User: The target is Killer protein, from Pseudomonadota.

Target sequence: MIKKFRHKGLKRFFDDPRYTDKRGISAIIADRLIVILDALDTIEKAEEMDIVGLYFHGLKGQRKGEYSVRVTGNWRITWRMDGNDVIDLNLEDYH

Starting antibody Fv, numbered sequentially along each chain: VH: QVQLQESGPGLVAPSQSLSITCTVSGFELSISTINWVRQPPGKGLEWLGMIVNPRFKLYNSALKSRLSISKDNSKSQVFLKMNSLHTDDTARYYCARTSPSQILYWGQGTTLTVSS VL: DIVLTQSPASLSASVGETVTITCRASGNLDNELAWYQQKQGKSPQLLVYSASNLADGVPSRFSGSGSGTQYSLKINSLQPEDFGSYYCQHENVQQWTFGGGTKLEIK

Predicted starting complex, target first:
């Protein structure tokens, strides 16, 4: 289950059960975010996000222990696992 | 070694239901996404749906009302069920595994013929 | 829904020729496009993902290119084992779409 966010706009978007509060979220990526968030709320292991089109991978170096999926363009969702829970969920621009 | 093998009834009458089994080995099914794809004779590929876990599945929107995908991790099996079959459902049915984030591993497929 | 249109629908070429197969999308794919090869009687095999990245074990004579709504698969110096069908696929997590296919026949 998703337990903790690092991104305020993403938290507001997820906390709204109809995904209508898009403050701090681009409307263009909202539909992709819904699918990713719904999947993340169901997983118990990060590897379950290895879904075609998401580019699932673990991060390296200083970010070892974080996981990443692609939203669109340079935008990523990143997170860590705490047991079966998703924590440190963030929406970031990867340059 | 990663393997996927489809098995099904071969021949089914129209209006009946289909159940195809994908039996897998060489990877941990419980953390893997399995896709279903079909190919009518002489035609292209059509994605049917996928399963991540029992709480997260996606289906082709045109077929969603007729499809159900489930998995049994203890048997290393994934199931495709389709109801209200038509002759247009005649195809080769494939299961396939994502890794990493691409469909890299395909079964050989099993042929379904829907005919009176 | 995004529609993928492949061209040509079929193509005949000689060994050693260079061929190009195209995939046109009804909307921007943002490079979320894969190419598959299917030899007669076999399962599809991934060639290219994310428009231009070669899958492991795919010969370097294959290359993918394009952006936006227009994508291409190029096969340099065509070999006898390259005949078969080629499909583009939109890597859309919500609903995947395949192109209609291109049948490549060797003269």
């Amino acid at each position: 289950m998703i337990k903790k966010f690092r991104h305020k706009g993403l938290k507001r978007f997820f906390d709204d059960p109809r995904y209508t509060d898009k403050r701090g979220i681009s409307a263009i990526i909202a539909d992709r975010l819904i699918v990713i968030l719904d999947a993340l709320d169901t997983i118990e292991k990060a590897e379950e996000m290895d879904i075609v089109g998401l580019y699932f991978h673990g991060l390296k170096g200083q970010r070892k222990g974080e996981y990443s999926v692609r939203v669109t363009g340079n935008w990523r969702i990143t997170w860590r696992m705490d047991g079966n829970d998703v924590i440190d969920l963030n929406l970031e621009d990867y340059h | 070694q990663v393997q996927l093998q489809e098995s099904g009834p071969g021949l089914v009458a129209p209006s009946q239901s289909l159940s195809i089994t994908c039996t897998v080995s060489g990877f941990e099914l419980s953390i893997s996404t399995i896709n279903w794809v079909r190919q009518p004779p002489g035609k292209g590929l059509e994605w049917l749906g996928m399963i991540v876990n029992p709480r997260f599945k996606l289906y082709n929107s045109a077929l969603k009302s007729r499809l159900s995908i489930s998995k049994d991790n203890s048997k290393s099996q994934v199931f495709l069920k389709m109801n209200s079959l038509h002759t247009d459902d005649t195809a080769r049915y494939y299961c396939a595994r994502t890794s990493p984030s691409q469909i890299l591993y395909w079964g050989q497929g099993t042929t379904l013929t829907v005919s009176s | 829904d995004i529609v993928l249109t492949q061209s040509p629908a079929s193509l005949s070429a000689s060994v050693g020729e260079t061929v190009t197969i195209t995939c046109r999308a009804s909307g921007n794919l943002d490079n979320e496009l894969a190419w598959y090869q299917q030899k007669q009687g076999k399962s599809p095999q991934l060639l290219v993902y994310s428009a231009s990245n070669l899958a492991d074990g795919v010969p370097s004579r294959f290359s993918g290119s394009g952006s936006g709504t227009q994508y291409s698969l190029k096969i340099n110096s065509l070999q006898p084992e390259d005949f078969g069908s080629y499909y583009c696929q939109h890597e859309n997590v919500q609903q995947w779409t395949f192109g209609g296919g291109t049948k490549l026949e060797i003269k």

Expert: Every structure and binding outcome here is a prediction from a modeled interface, not a measurement.

User: The first step combines VH Lys57Met and VH Pro100Arg. Lys57 has no stable contact with the target, and Pro100 only grazes the target's Asp50. What happens?

Expert: Predicted affinity rises, and this variant becomes the parent. Met57 also makes no lasting contact, but the backbone of Arg100 hydrogen-bonds to Asp50. VH Ser101 gains a backbone bond with the target's Gly53, while VL Ser50 loses its packing on the target's Tyr55. Replacing proline frees a backbone NH, which may explain the gain, though neither mutation is tested alone.

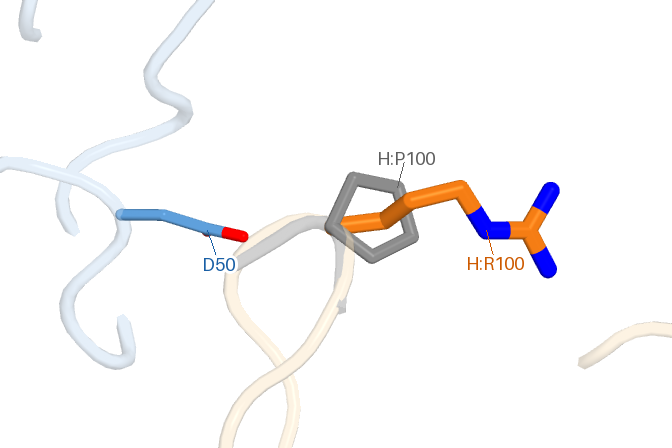
VH Pro100Arg beside the target's Asp50, with the old side chain gray, the new one orange and target residues blue. Only one of the repeated predictions is pictured each time, with dashes for its possible hydrogen bonds; the description keeps to bonds found in a majority of the models.

User: Next come VH Arg55Ser and VH Leu58Tyr. Arg55 rests on the target's Thr42 and hydrogen-bonds to its backbone, while Leu58 brushes the target's Val35.

Expert: The pair is expected to be a much weaker binder, and the parent stays. No reliable pose emerges. Serine may be too short to reach Thr42, or tyrosine too large for its place, but the two effects cannot be separated.

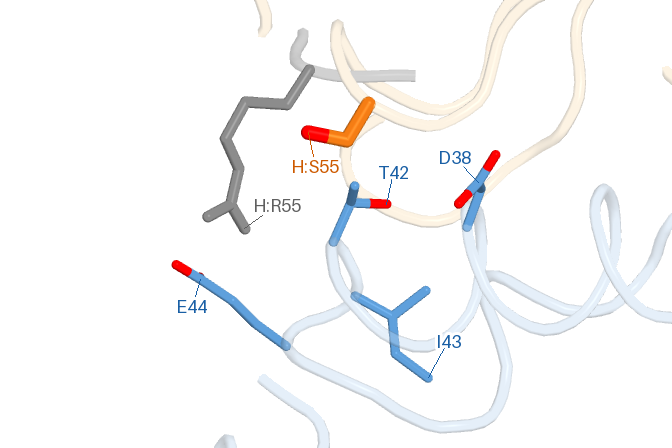
VH Arg55Ser, overlaid on the parent's pose, near the target's Asp38, Thr42, Ile43 and Glu44.

User: What about VH Phe56Ile? The phenylalanine lies against Asp38, Ala39 and Thr42 on a target helix.

Expert: Predicted affinity falls sharply, so the mutation is dropped. The model cannot place this variant with confidence. Isoleucine is hydrophobic too, which suggests that the helix needs the reach and flat face of a ring as well as a nonpolar partner.

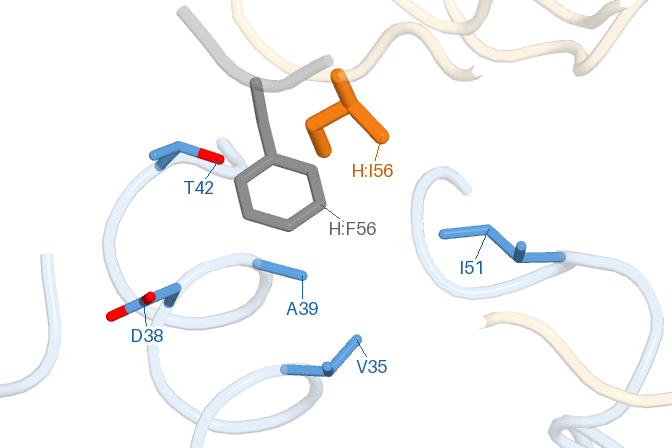
VH Phe56Ile with the target's Val35, Asp38, Ala39, Thr42 and Ile51.

User: VH Thr33 lightly touches the target's Glu48, Asp50 and Ile51. How does Thr33Val fare?

Expert: Predicted affinity is essentially unchanged, and the parent keeps threonine. Valine makes the same light contacts. The two side chains have nearly the same shape, so the hydroxyl seems to add little in this parent.

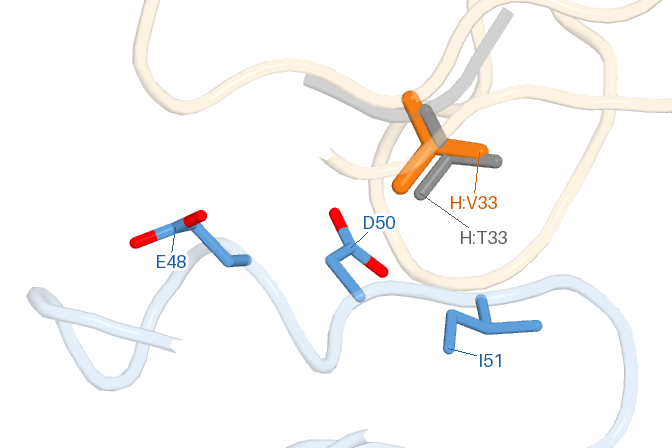
VH Thr33Val next to the target's Glu48, Asp50 and Ile51.

User: In the parent, VL Gln94 leans on the target's Asp31. What does Gln94Gly do?

Expert: The variant is expected to bind about as well as the parent, which is retained. Glycine has no persistent contact with the target, so the glutamine's packing is probably dispensable.

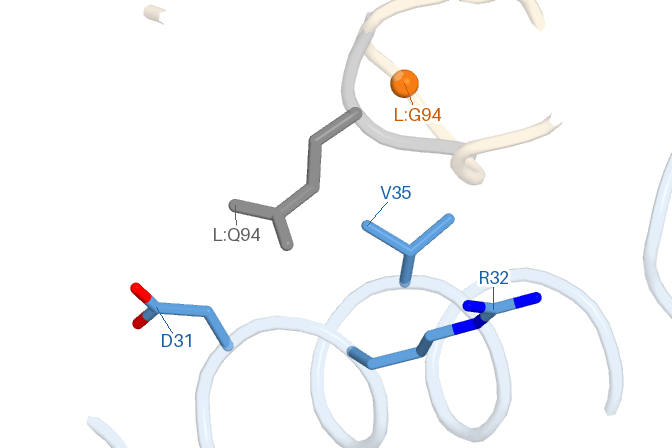
VL Gln94Gly near the target's Asp31, Arg32 and Val35.

User: And VH Ser101Tyr? This CDR-H3 serine hydrogen-bonds to the target's Asp50 through both backbone and side chain, bonds to the backbones of the target's Gly53, Tyr55 and Phe56, and sits against Tyr55.

Expert: There is a large fall in predicted affinity, and serine stays. Tyrosine keeps only the backbone bond to Asp50 and the packing on Tyr55, and VH Arg100 loses its own bond to Asp50. A small hydroxyl can nestle among the polar groups of this target loop, whereas a bulky ring probably cannot.

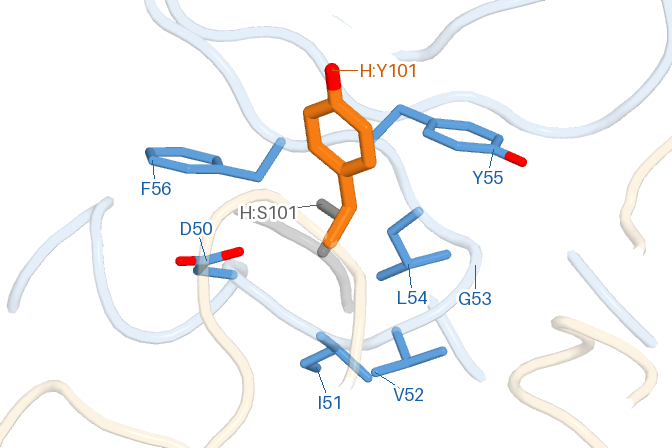
VH Ser101Tyr beside the target's loop from Asp50 to Phe56.

User: VL Asn92 just skims the target's Arg32. What comes of Asn92Glu?

Expert: It is expected to be a weaker binder and is not kept. Yet Glu92 packs against Arg32 and forms a salt bridge with it, and VL Glu32 gains packing on the target's Arg70. These contacts do not explain the loss. One possibility is the cost of adding another charge to an already acidic part of VL.

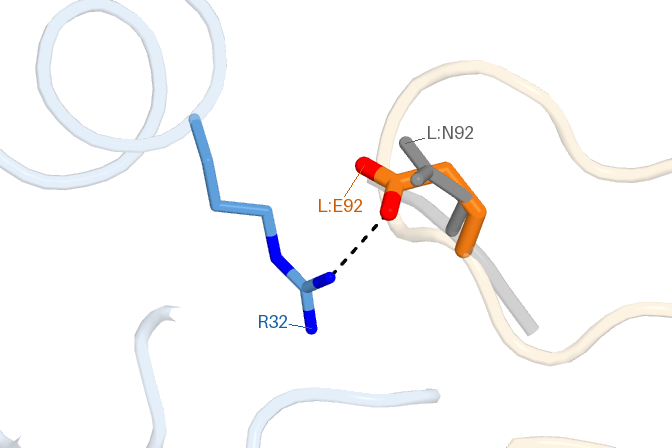
VL Asn92Glu and the target's Arg32.

User: Now take VH Arg55Pro with VH Arg100Thr. Arg55 has its packing and backbone-directed bond at the target's Thr42, and the backbone of Arg100 bonds to the target's Asp50.

Expert: Predicted affinity falls steeply, leaving the parent in place. Thr100 preserves the bond to Asp50, and VH Phe56 gains contact with the target's Val35. Pro55 still touches Thr42, but its hydrogen bond is gone, as is the one from VH Asn53 to Thr42. That points toward a disturbed CDR-H2, although Thr100 may share the blame.

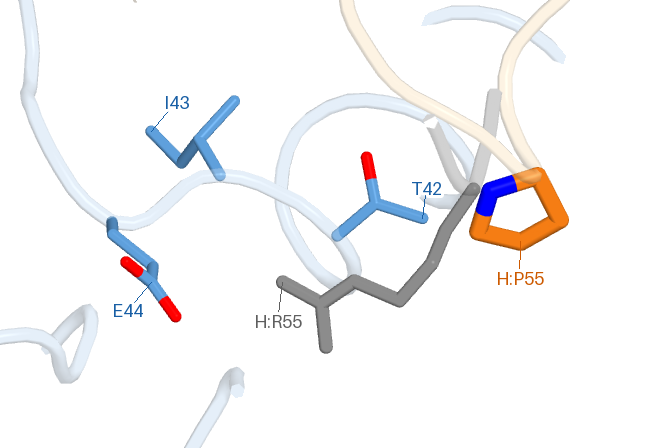
VH Arg55Pro by the target's Thr42, Ile43 and Glu44.

User: How about VH Ser99Val plus VL Asp30Trp? Ser99 is in slight contact with the target's Asp50. Asp30 has a salt bridge and a backbone bond to the target's Arg70, and bonds to the backbone of the target's Gly73.

Expert: Predicted affinity holds level, and neither mutation is adopted. Val99 still only grazes Asp50. Trp30 keeps the backbone bond to Arg70 and packs on Gly73, giving up the aspartate's side-chain bonds. VH Ser101 gains a bond to the backbone of the target's Ile51, and VL Glu32 gains one to the target's Thr72. Either the salt bridge matters little or these gains offset it.

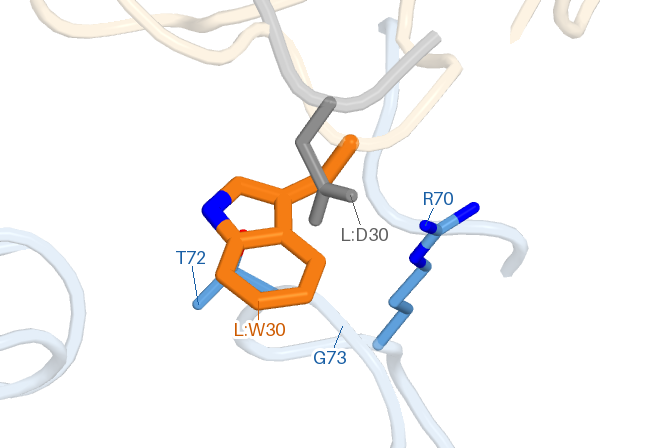
VL Asp30Trp with the target's Arg70, Thr72 and Gly73.

User: Another step pairs VH Phe56Val with VL Asp30Thr. Phe56 covers the target's Asp38, Ala39 and Thr42, and Asp30 engages the target's Arg70 and Gly73.

Expert: This is expected to be a far weaker binder, with no trustworthy pose, so it is set aside. Val56 is the likelier cause, since the similarly branched isoleucine is very damaging there by itself, while Asp30 can be replaced in another pairing. A cost from Thr30 is not excluded.

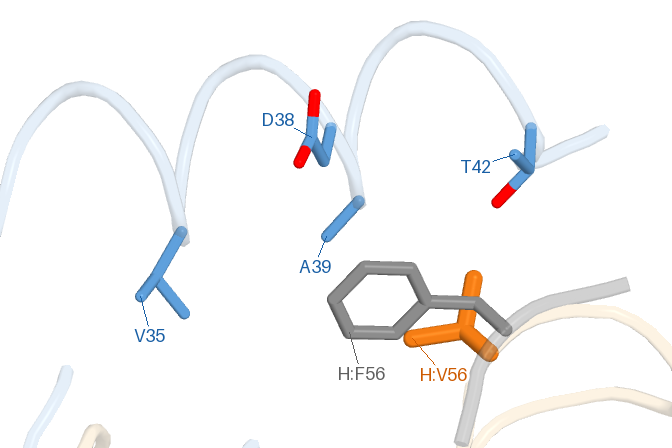
VH Phe56Val facing the target's Val35, Asp38, Ala39 and Thr42.

User: VH Thr98 presses against the target's Asp50, Ile51 and Val52. What is predicted for Thr98Val?

Expert: Predicted affinity rises, making this the new parent. Valine touches the same residues. Exchanging a hydroxyl for a methyl preserves the shape and likely suits the nonpolar Ile51 and Val52 better, with no polar group to strip of water.

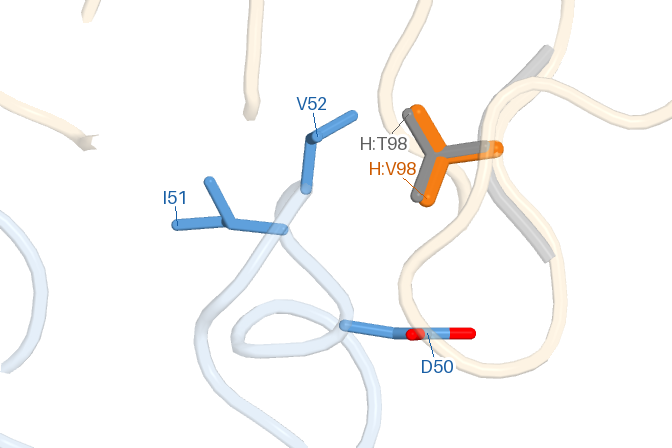
VH Thr98Val against the target's Asp50, Ile51 and Val52.

User: VH Val52 sits on the target's Glu48 and Ile51. How does Val52Leu compare?

Expert: It is expected to be a weaker binder than the parent, which keeps valine. Leucine retains those contacts and also reaches the target's Ala39. The added contact does not pay off, perhaps because the longer side chain crowds a space that valine already fills.

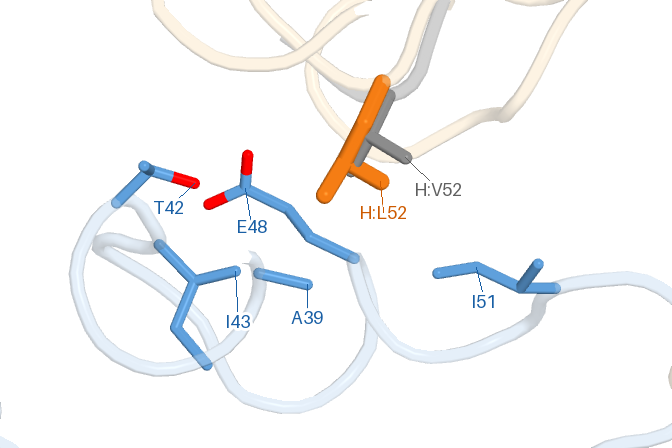
VH Val52Leu among the target's Ala39, Thr42, Ile43, Glu48 and Ile51.

User: And VH Val52Tyr, replacing that same valine on the target's Glu48 and Ile51?

Expert: Predicted affinity falls much further than with leucine, and the parent stands. The model finds no convincing way to dock it. The penalty grows with side-chain size, consistent with a tight space between the target's helix and its Ile51.

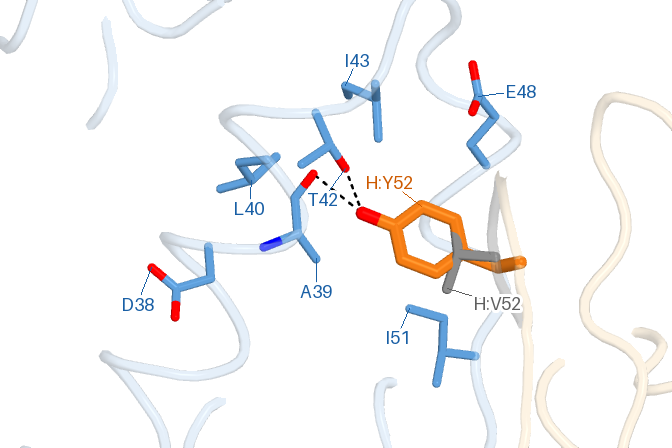
VH Val52Tyr near the target's Asp38, Ala39, Thr42, Glu48 and Ile51.

User: What about VL Glu91Phe together with VL Trp96Leu? Glu91 lies against the target's Val52. Trp96 packs on the target's Ile51 and Val52 and hydrogen-bonds to the latter's backbone.

Expert: The pair is expected to be a stronger binder and becomes the parent. Phe91 covers both Ile51 and Val52, while Leu96 only brushes Val52. VH Phe56 and Leu58 gain packing on the target's Val35, and VL Val93 on its Ile36. Packing is lost between VH Ile31 and the target's Glu48, VL Val93 and its Leu54, and VL Gln94 and its Asp31. Plausibly a ring suits this hydrophobic patch better than a carboxylate, and leucine makes room for it, but the credit belongs to the pair.

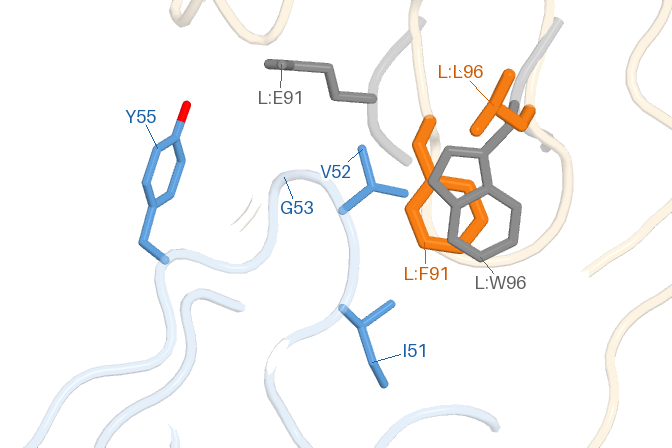
VL Glu91Phe and Trp96Leu with the target's Ile51, Val52, Gly53 and Tyr55.

User: VH Val98 rests on the target's Asp50, Ile51 and Val52. What does Val98Lys do?

Expert: Predicted affinity falls heavily, and valine remains. No dependable pose is found. Although Asp50 offers an opposite charge, lysine is probably too long and too polar for a site where compact threonine fits and nonpolar valine does better.

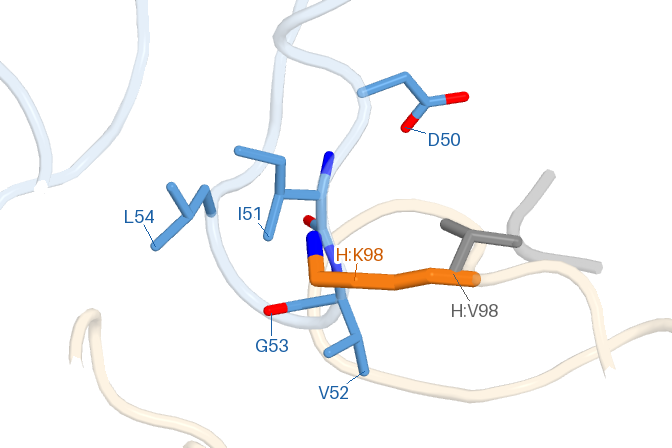
VH Val98Lys, overlaid on the parent's pose, beside the target's Asp50 through Leu54.

User: VL Val93 contacts the target's Arg32, Val35 and Ile36. How does Val93Tyr fare?

Expert: There is no real change in predicted affinity, so the parent carries on. Tyrosine keeps Arg32 and Ile36, leaves Val35, reaches the target's Leu54 and Arg70, and bonds to the Arg70 backbone. VL Phe91 picks up Leu54 and VL Gln94 picks up Val35. However, VH Phe56 and Leu58 lose Val35, and VL Asp30 loses its backbone bond to Arg70. The gains and losses appear to cancel.

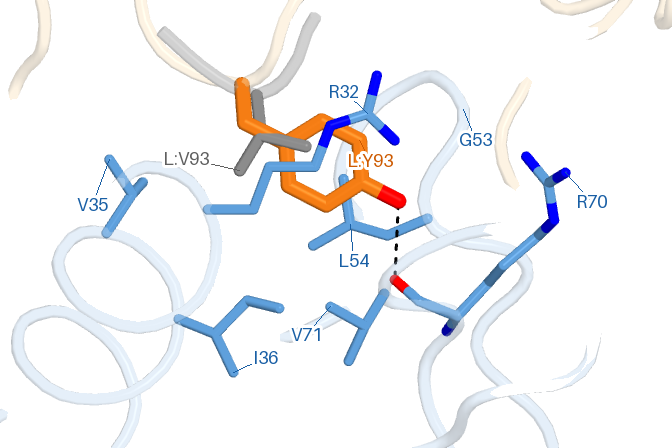
VL Val93Tyr among the target's Arg32, Val35, Ile36, Leu54 and Arg70.

User: Consider VH Phe56Trp with VH Ser101Gly. Phe56 now spans the target's Val35, Asp38, Ala39 and Thr42. Ser101 bonds to the target's Asp50 and to the backbones of its Gly53, Tyr55 and Phe56.

Expert: Predicted affinity falls, and both mutations are discarded. Trp56 covers the same residues, though VH Leu58 slips off Val35. Gly101 keeps the backbone bonds to Asp50 and Gly53 but loses those made by the hydroxyl. That loss is a likely cause, and tyrosine forfeits the same bonds, but the tryptophan's effect is not isolated.

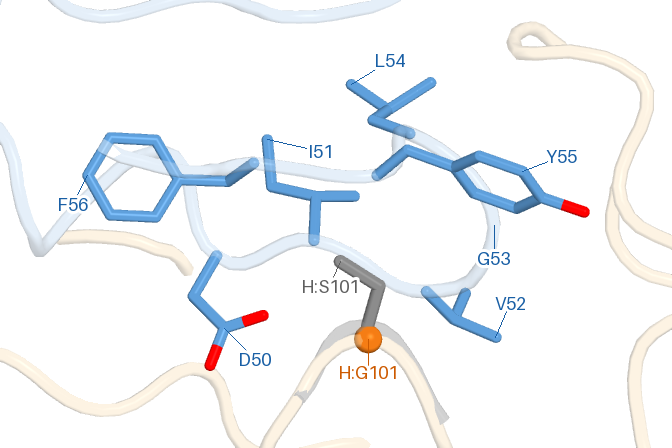
VH Ser101Gly alongside the target's loop from Asp50 to Phe56.

User: Which design is best overall?

Expert: It carries VH Lys57Met, Thr98Val and Pro100Arg with VL Glu91Phe and Trp96Leu. It is expected to be a much stronger binder than the starting design, and its interface is modeled with confidence.

Final sequence: VH: QVQLQESGPGLVAPSQSLSITCTVSGFELSISTINWVRQPPGKGLEWLGMIVNPRFMLYNSALKSRLSISKDNSKSQVFLKMNSLHTDDTARYYCARVSRSQILYWGQGTTLTVSS VL: DIVLTQSPASLSASVGETVTITCRASGNLDNELAWYQQKQGKSPQLLVYSASNLADGVPSRFSGSGSGTQYSLKINSLQPEDFGSYYCQHFNVQQLTFGGGTKLEIK

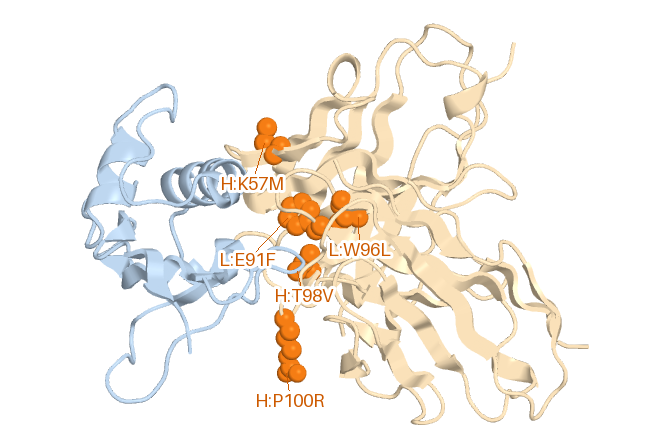
The whole final complex, with the target pale blue, the binder pale orange and side chains that differ from the start as orange spheres.

User: What does this target want from a binder?

Expert: The predictions favor nonpolar cover for the target's Ile51 and Val52: compact valines at VH 52 and VH 98, and phenylalanine at VL 91 paired with leucine at VL 96. The polar groups of the same target loop are best met by the small hydroxyl of VH Ser101 and a free backbone NH at VH 100.

On the target's helix, they favor the ring of VH Phe56 across Val35 to Thr42, with VH Asn53 and Arg55 hydrogen-bonding to Thr42. VL Asp30 and Glu32 hold the target's Arg70, although VL 30 appears to have some latitude, as do VL 93, VL 94 and VH 33.

They argue against larger side chains at VH 52, lysine at VH 98, branched aliphatic residues at VH 56, and giving up the serine at VH 101. Extra contacts alone are a poor guide, since even a new salt bridge from VL 92 comes with lower predicted affinity.